Nanobody variants against a bacterial calcium binding protein

The target was a bacterial calcium binding protein with this sequence: MTPPNRAALAALVAEATVDCYNDSECVTGFYTMLDEHLVLPFQTFVSGTEVTVSGIDLTAEECIAVICVRGQWRQRIPILDLPLPTPPPAGAQWVEAYRHWLR

The starting nanobody, numbered sequentially and not by an antibody scheme, was: EVQLLESGGGLVQPGGSLRLSCAASGFPFEFHRMSWVRQAPGKGPEWVSGISLFDGTTYYADSVKGRFTISRDNSKNTLYLQMNSLRAEDTAVYYCAKGSGRQRRLSPAYRGQGTLVTVSS

Here is the predicted structure of the unmutated complex.
């Protein structure tokens, strides 16, 4: 996956936020693009431990977060705090668009 | 492939109750937000309710809050909508949806065929 340039990021932001009138609607827009396009599951390392990133959702605080699993262990991690593997999963450009929008 | 099958619709009098079910397969149900969306005749889709994958937090449109209850049973891959105190304006085809259910267009790949609820005297 090629890292998006600024023009490409702006286009992704525009697509995710189409018809949004406030930040809450925009966050929901990014969640929708991530839910549709980010390929799950994938593996990554969190604090030295390999975990499987299995799901993505919004929290009650309107934070986009993933559920990371290992056996019976489960942890919610904000998507922008999640270490992405190399190479990143398909759809990771939407994580970068969301990060860009929040700057 | 995502497969969703709604059931439990029917004809009911105002003030009555119905319980809708949605049998899900073809995806890891427990790792997805699930939603109910309805479409009244001649109108666009209306989001009704959602349930988060994280802690089962539930969300409702103002029009149904206090009357409808969404729930899920991950062991049975089944989503439910308990509808109480039904009104004529609740008449619609009800769809189970994978994800937020708030997309501008609800793709058939992520919803079922629907179940008709008719609230009439």
């Amino acid at each position: 996956m090629t890292p998006p340039n600024r023009a490409a990021l702006a286009a992704l932001v525009a697509e995710a936020t189409v018809d949004c009138y406030n930040d809450s609607e925009c966050v929901t827009g990014f969640y929708t693009m991530l839910d549709e396009h980010l390929v799950l599951p994938f593996q990554t390392f969190v604090s030295g431990t390999e975990v499987t990133v299995s799901g993505i959702d919004l929290t009650a605080e309107e934070c986009i977060a993933v559920i990371c699993v290992r056996g019976q262990w489960r942890q919610r991690i904000p998507i922008l705090d999640l270490p992405l593997p190399t190479p990143p999963p398909a759809g990771a450009q939407w994580v970068e668009a969301y990060r860009h929008w929040l700057r | 492939e995502v497969q969703l099958l709604e059931s439990g619709g029917g004809l009911v009098q105002p003030g009555g109750s119905l319980r809708l079910s949605c049998a899900a397969s073809g995806f890891p149900f427990e790792f997805h937000r699930m939603s109910w969306v309805r479409q009244a005749p001649g109108k666009g889709p209306e989001w009704v309710s959602g349930i988060s994958l994280f802690d089962g937090t539930t969300y409702y449109a103002d029009s149904v809050k206090g009357r409808f209850t969404i729930s899920r049973d991950n062991s049975k891959n089944t989503l439910y909508l308990q509808m109480n105190s039904l009104r004529a304006e609740d008449t619609a085809v009800y769809y189970c949806a994978k994800g937020s259910g708030r997309q501008r267009r609800l793709s058939p790949a992520y919803r079922g065929q629907g179940t008709l609820v008719t609230v009439s005297s």

All structures and binding outcomes here are predictions from modeled interfaces, not measurements.

The first candidate combined F54I in CDR2 with R104K in CDR3 and was predicted to bind far worse than the starting design. In that baseline, the binder's Phe54 lay against target residues Asp57, Leu58, Thr59, Ala65, Val66, Ile67 and Arg76, while its Arg104 formed a salt bridge with target Asp19. The variant could not be placed reliably on the target. Losing so broadly engaged a ring was a plausible cause, but the paired substitutions could not be separated here.

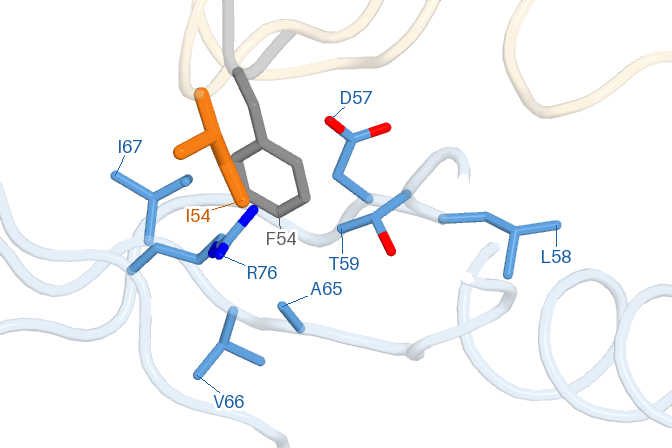
F54I is shown with the old side chain in gray, the new one in orange and target residues, including Asp57, Ile67 and Arg76, in blue. Each close-up shows one of several predicted models, with close polar atoms joined by dashes; a bond that most other predictions lack is treated as absent in the text.

R33F, in CDR1, was predicted to weaken binding. The binder's Arg33 had rested against target Asp57 and formed a salt bridge with it, a pairing that a neutral ring cannot provide. The variant had no dependable bound model, so what the phenylalanine did instead remained unclear. The starting design stayed as the baseline.

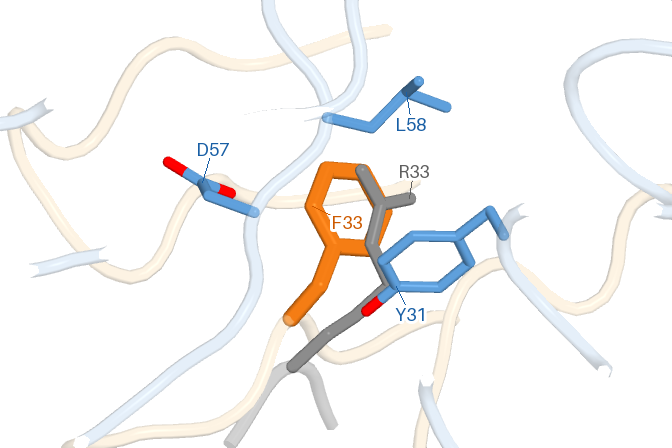
R33F is shown beside target Tyr31, Asp57 and Leu58.

With F54E alone, predicted binding was much weaker, and no convincing bound arrangement emerged. Glutamate replaced the aromatic ring with a negative charge at a site that included the target's hydrophobic Val66 and Ile67 and its acidic Asp57. Lost packing and charge repulsion may both have contributed, and the substitution was dropped.

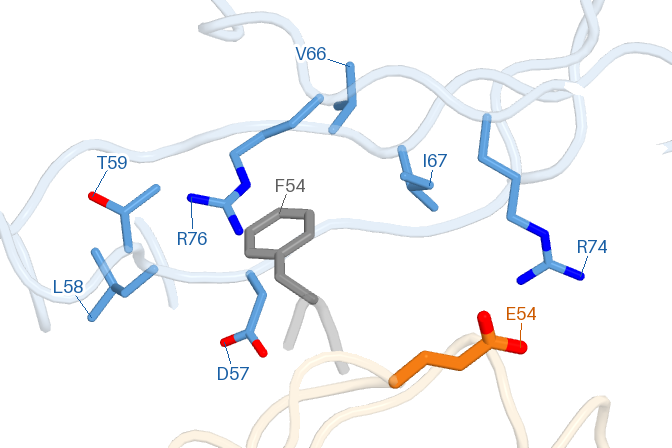
F54E is laid onto the earlier design's pose, near target Asp57, Val66, Ile67 and Arg76.

The next candidate paired R33F with L53A in CDR2 and was predicted to bind better. At binder position 33, the salt bridge to target Asp57 gave way to packing against target Leu58. Ala53 kept the backbone hydrogen bond to target Asp57 but gave up the leucine's packing against Gly55, Asp57 and Ile67. Elsewhere, the binder gained hydrogen bonds from His32 to target Asp35 and from Ser52 to target Arg76, and Phe54 traded its packing against Asp57 for a backbone hydrogen bond. The binder's Glu30 and Phe31 lost their contacts with target Arg74.

Since R33F alone had been unfavorable, the smaller residue at 53 apparently let the loops settle differently around Phe33, although L53A was never tried by itself. Both substitutions entered the baseline.

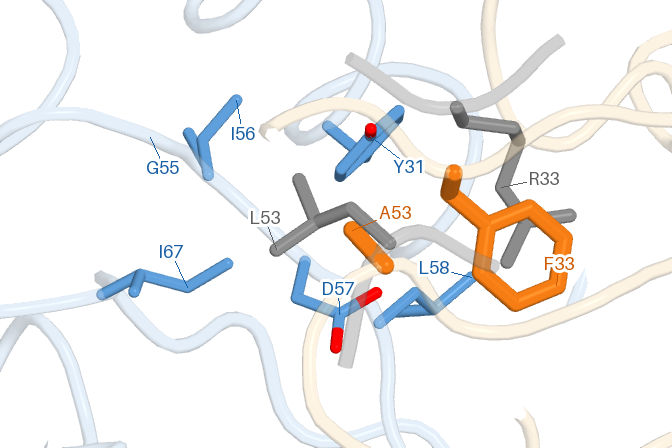
L53A and R33F are shown with target Tyr31, Gly55, Ile56, Asp57, Leu58 and Ile67.

R104K on its own left predicted binding essentially unchanged. In the new baseline, the binder's Arg104 lay against target Tyr21 and formed a salt bridge with target Glu25. Lysine kept the tyrosine contact without the salt bridge, suggesting that this charge pair contributed little. Arg104 was retained.

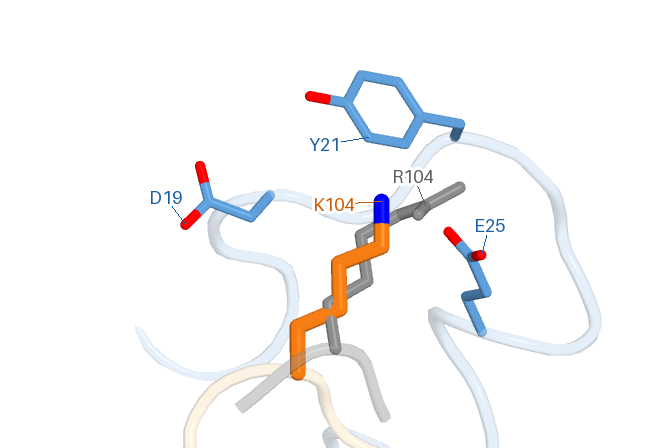
R104K is shown near target Asp19, Tyr21 and Glu25.

The CDR1 substitution F31Y was predicted to bind about as well as the baseline. Like phenylalanine, tyrosine covered target Ser54, Gly55, Ile67 and Val69, and its main chain hydrogen-bonded to that of target Ile56. The added hydroxyl found no new partner, and the change was not adopted.

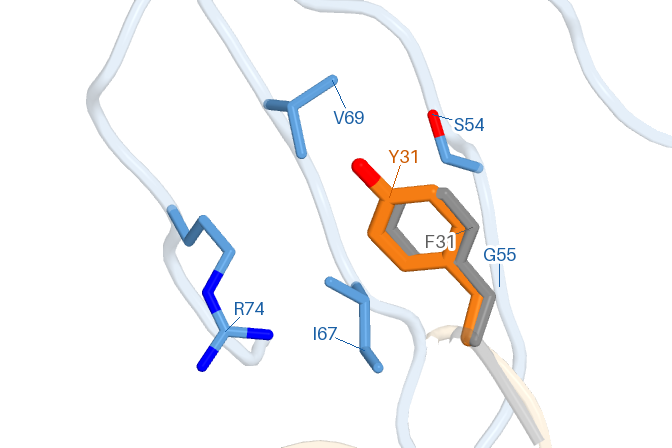
F31Y is shown against target Ser54, Gly55, Ile67, Val69 and Arg74.

F31M, at the same position, also made no appreciable difference to expected affinity. Methionine lost touch with target Val69 but preserved the other packing and the main-chain bond to target Ile56. A flexible hydrophobic side chain therefore seemed able to stand in for a ring on this stretch of strand. The baseline kept Phe31.

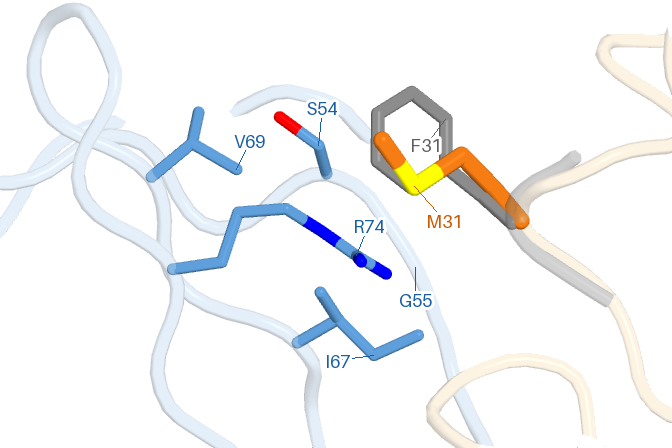
F31M is shown with target Ser54, Gly55, Ile67, Val69 and Arg74.

F54I, now tried alone, was expected to reduce affinity sharply. The binder's Phe54 at this stage lay against target Ile67, Arg74, Gln75 and Arg76, with a backbone hydrogen bond to Asp57. The isoleucine variant yielded no trustworthy complex and was set aside. Hydrophobicity alone was evidently insufficient, perhaps because a flat ring can lie along long arginine side chains in a way that a short, branched group cannot.

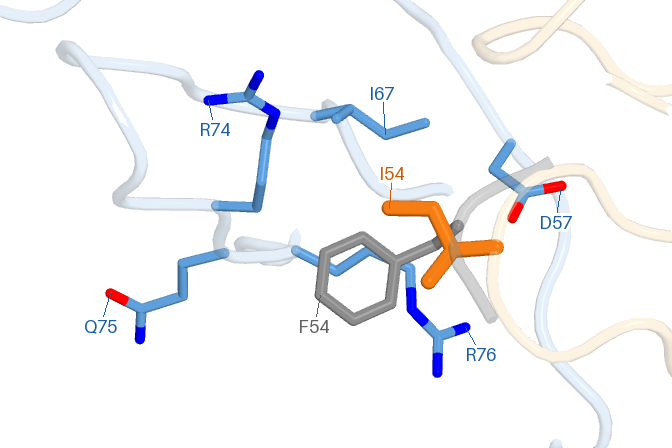
F54I is shown among target Asp57, Ile67, Arg74, Gln75 and Arg76.

After D55E in CDR2, predicted binding was greatly reduced. The binder's Asp55 had formed a salt bridge with target Arg76, and the glutamate variant could not be positioned with confidence. Because the charge was conserved, the extra methylene may have spoiled either the geometry of that pair or the shape of the CDR2 turn. Asp55 stayed.

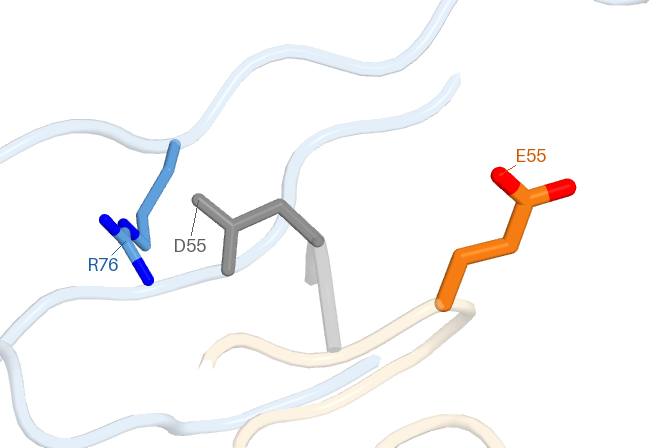
D55E is overlaid on the earlier design's pose, beside target Arg76.

F33V was predicted to strengthen binding. Where the binder's Phe33 had touched target Leu58, valine packed against target Tyr31 and Asp57 and made a backbone hydrogen bond to that tyrosine. The smaller side chain probably let the CDR1 main chain approach more closely, which appeared to outweigh the loss of hydrogen bonds from binder Ser52 to target Asp57 and Arg76. Val33 was carried forward.

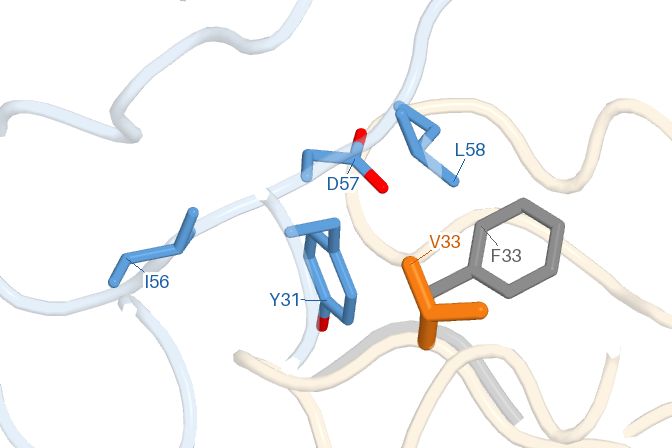
F33V is shown with target Tyr31, Ile56, Asp57 and Leu58.

A candidate carrying A53V and the CDR3 substitution R102K was predicted to bind worse than this new baseline. Val53 kept the alanine's contacts with target Asp57 and added one with Ile67, while Lys102 touched target Thr28 as arginine had. The losses lay elsewhere: binder Tyr59 no longer hydrogen-bonded to the backbone of target Thr59, and binder Ser100 left target Thr28. Extra bulk at 53 might have shifted the binder, but neither substitution was isolated, and neither was kept.

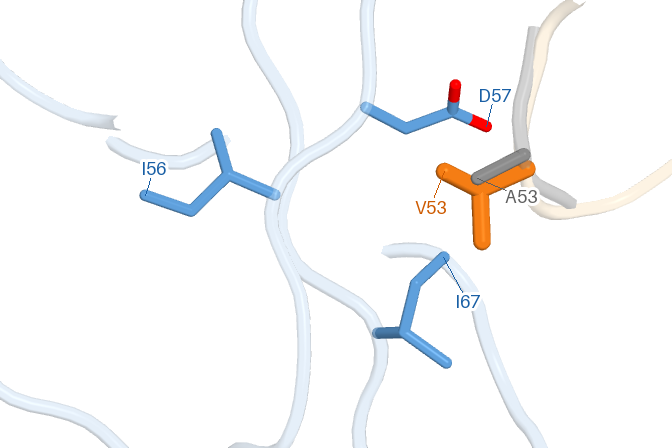
A53V is shown next to target Ile56, Asp57 and Ile67.

Combining F54L with R104K gave weaker predicted binding. Leu54 retained the backbone hydrogen bond to target Asp57 and the packing against Arg74 and Arg76, but lost Ile67 and Gln75. Lys104 only grazed target Tyr21 and made no salt bridge with Glu25. Because R104K had been neutral on an earlier baseline, the missing ring was the likelier cause. The baseline stood.

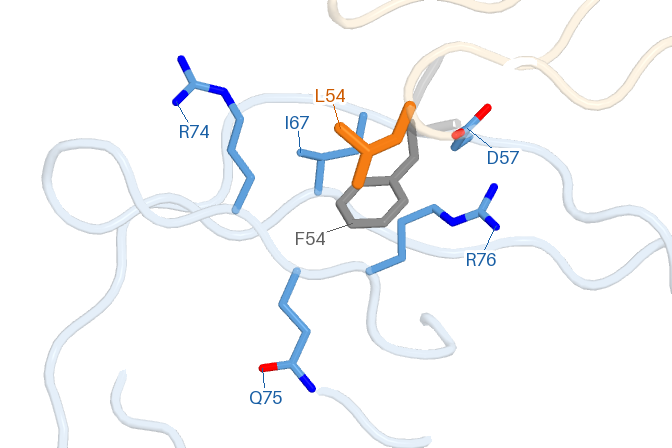
F54L is shown with target Asp57, Ile67, Arg74, Gln75 and Arg76.

With S100R in CDR3, predicted binding was about the same. Arginine kept the serine's contacts with target Thr28 and Tyr31 and also reached Leu58. Binder Arg102 gained packing against target Thr32 and binder Arg105 a salt bridge with target Asp19, while Val33 lost its backbone hydrogen bond to target Tyr31. The gains and the loss may have offset each other, and Ser100 remained.

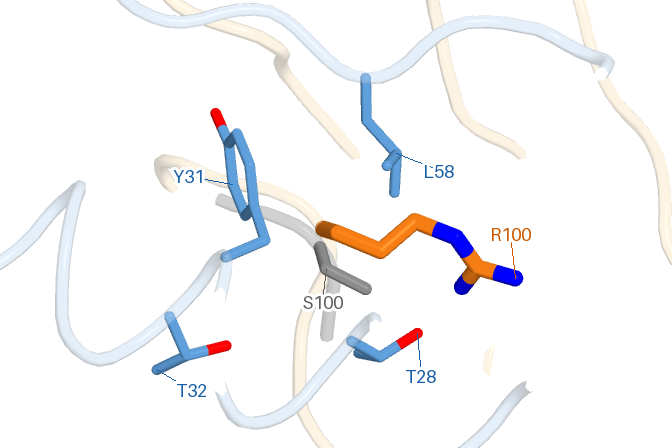
S100R is shown near target Thr28, Tyr31, Thr32 and Leu58.

F31Y, repeated on the baseline containing Val33, again left expected affinity level. Either ring lay over target Ser54, Gly55, Ile67 and Val69, with the main-chain bond to Ile56 intact. The nearby change at binder position 33 had apparently created no use for the hydroxyl, and phenylalanine was kept.

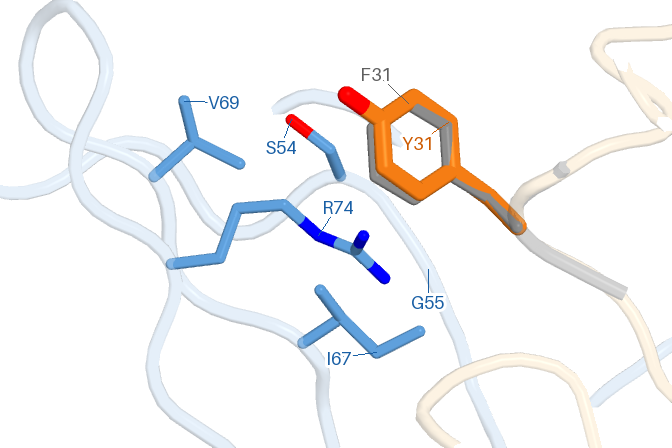
F31Y is shown beside target Ser54, Gly55, Ile67, Val69 and Arg74.

H32R, in CDR1, was expected to enhance affinity. The binder's His32 had offered a hydrogen bond to target Asp35. Arginine formed a salt bridge with that aspartate, hydrogen-bonded to its backbone and packed against target Ile56. Its length and charged guanidinium group seemed well suited to a site where an acidic helix residue lies near a hydrophobic strand residue. Binder Arg105 also gained contact with target Val18, while Ser100 lost contact with target Tyr31. Arg32 joined the baseline.

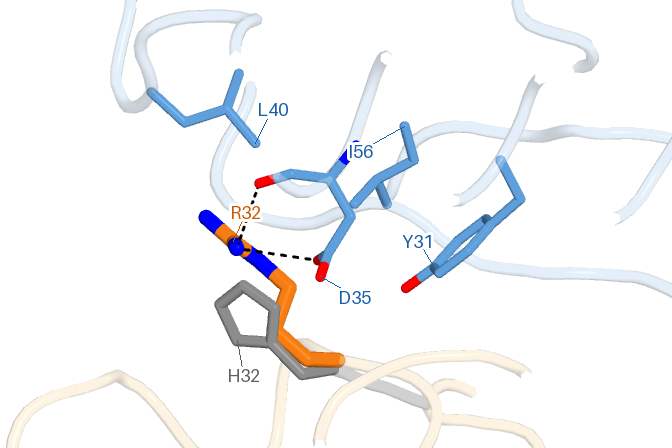
H32R is shown with target Tyr31, Asp35, Leu40 and Ile56.

R32K together with R105G in CDR3 was predicted to weaken binding. Lys32 preserved the salt bridge with target Asp35, but not the bond to its backbone or the packing against Ile56. Gly105 made no lasting contact where arginine had touched target Val18. In addition, binder Phe31 lost its main-chain bond to target Ile56, and Val33 lost its bond to target Tyr31 and its packing against Leu58. This suggested that position 32 needed more than positive charge, although the glycine could have shared responsibility. Both substitutions were discarded.

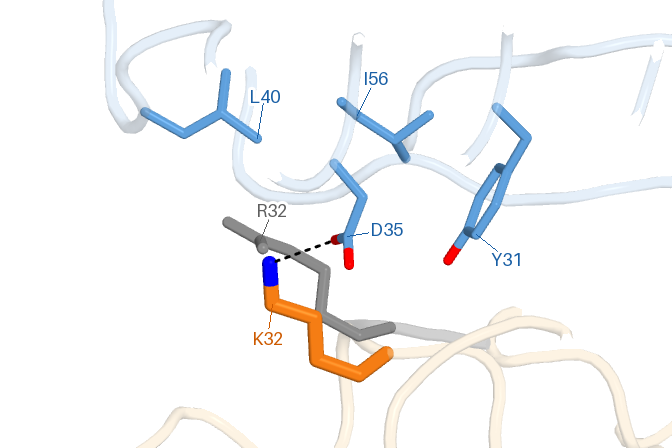
R32K is shown near target Tyr31, Asp35, Leu40 and Ile56.

The best design overall carried H32R, R33V and L53A relative to the start and was predicted to bind far better than it, with a confidently modeled interface. Its sequence was: EVQLLESGGGLVQPGGSLRLSCAASGFPFEFRVMSWVRQAPGKGPEWVSGISAFDGTTYYADSVKGRFTISRDNSKNTLYLQMNSLRAEDTAVYYCAKGSGRQRRLSPAYRGQGTLVTVSS

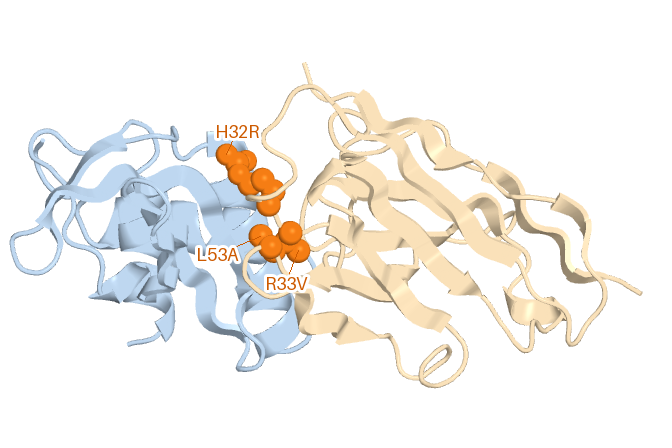
The whole final complex is shown with the target in pale blue, the binder in pale orange and the side chains that differ from the start as orange spheres.

Taken together, the predictions favored a binder whose CDR1 and CDR2 main chains hydrogen-bonded to the target's Ile56, Asp57 and Tyr31. On the binder, position 31 accepted phenylalanine, tyrosine or methionine over the patch around target Ile67. Position 32 did best with arginine, which engaged both target Asp35 and Ile56, and positions 33 and 53 did best with compact valine and alanine. Phe54 and Asp55 appeared the least forgiving, with the ring lying between target Ile67 and Arg74 to Arg76, and the short acid paired with Arg76.

CDR3 supplied further contacts from target Val18 to Asp35, but its single substitutions at 100 and 104 left predicted binding unchanged. The predictions argued against replacing the binder's Phe54 with an aliphatic or acidic residue and against lengthening Asp55. Less firmly, because the evidence came from paired substitutions, they also argued against adding bulk at 53 or exchanging Arg32 for lysine.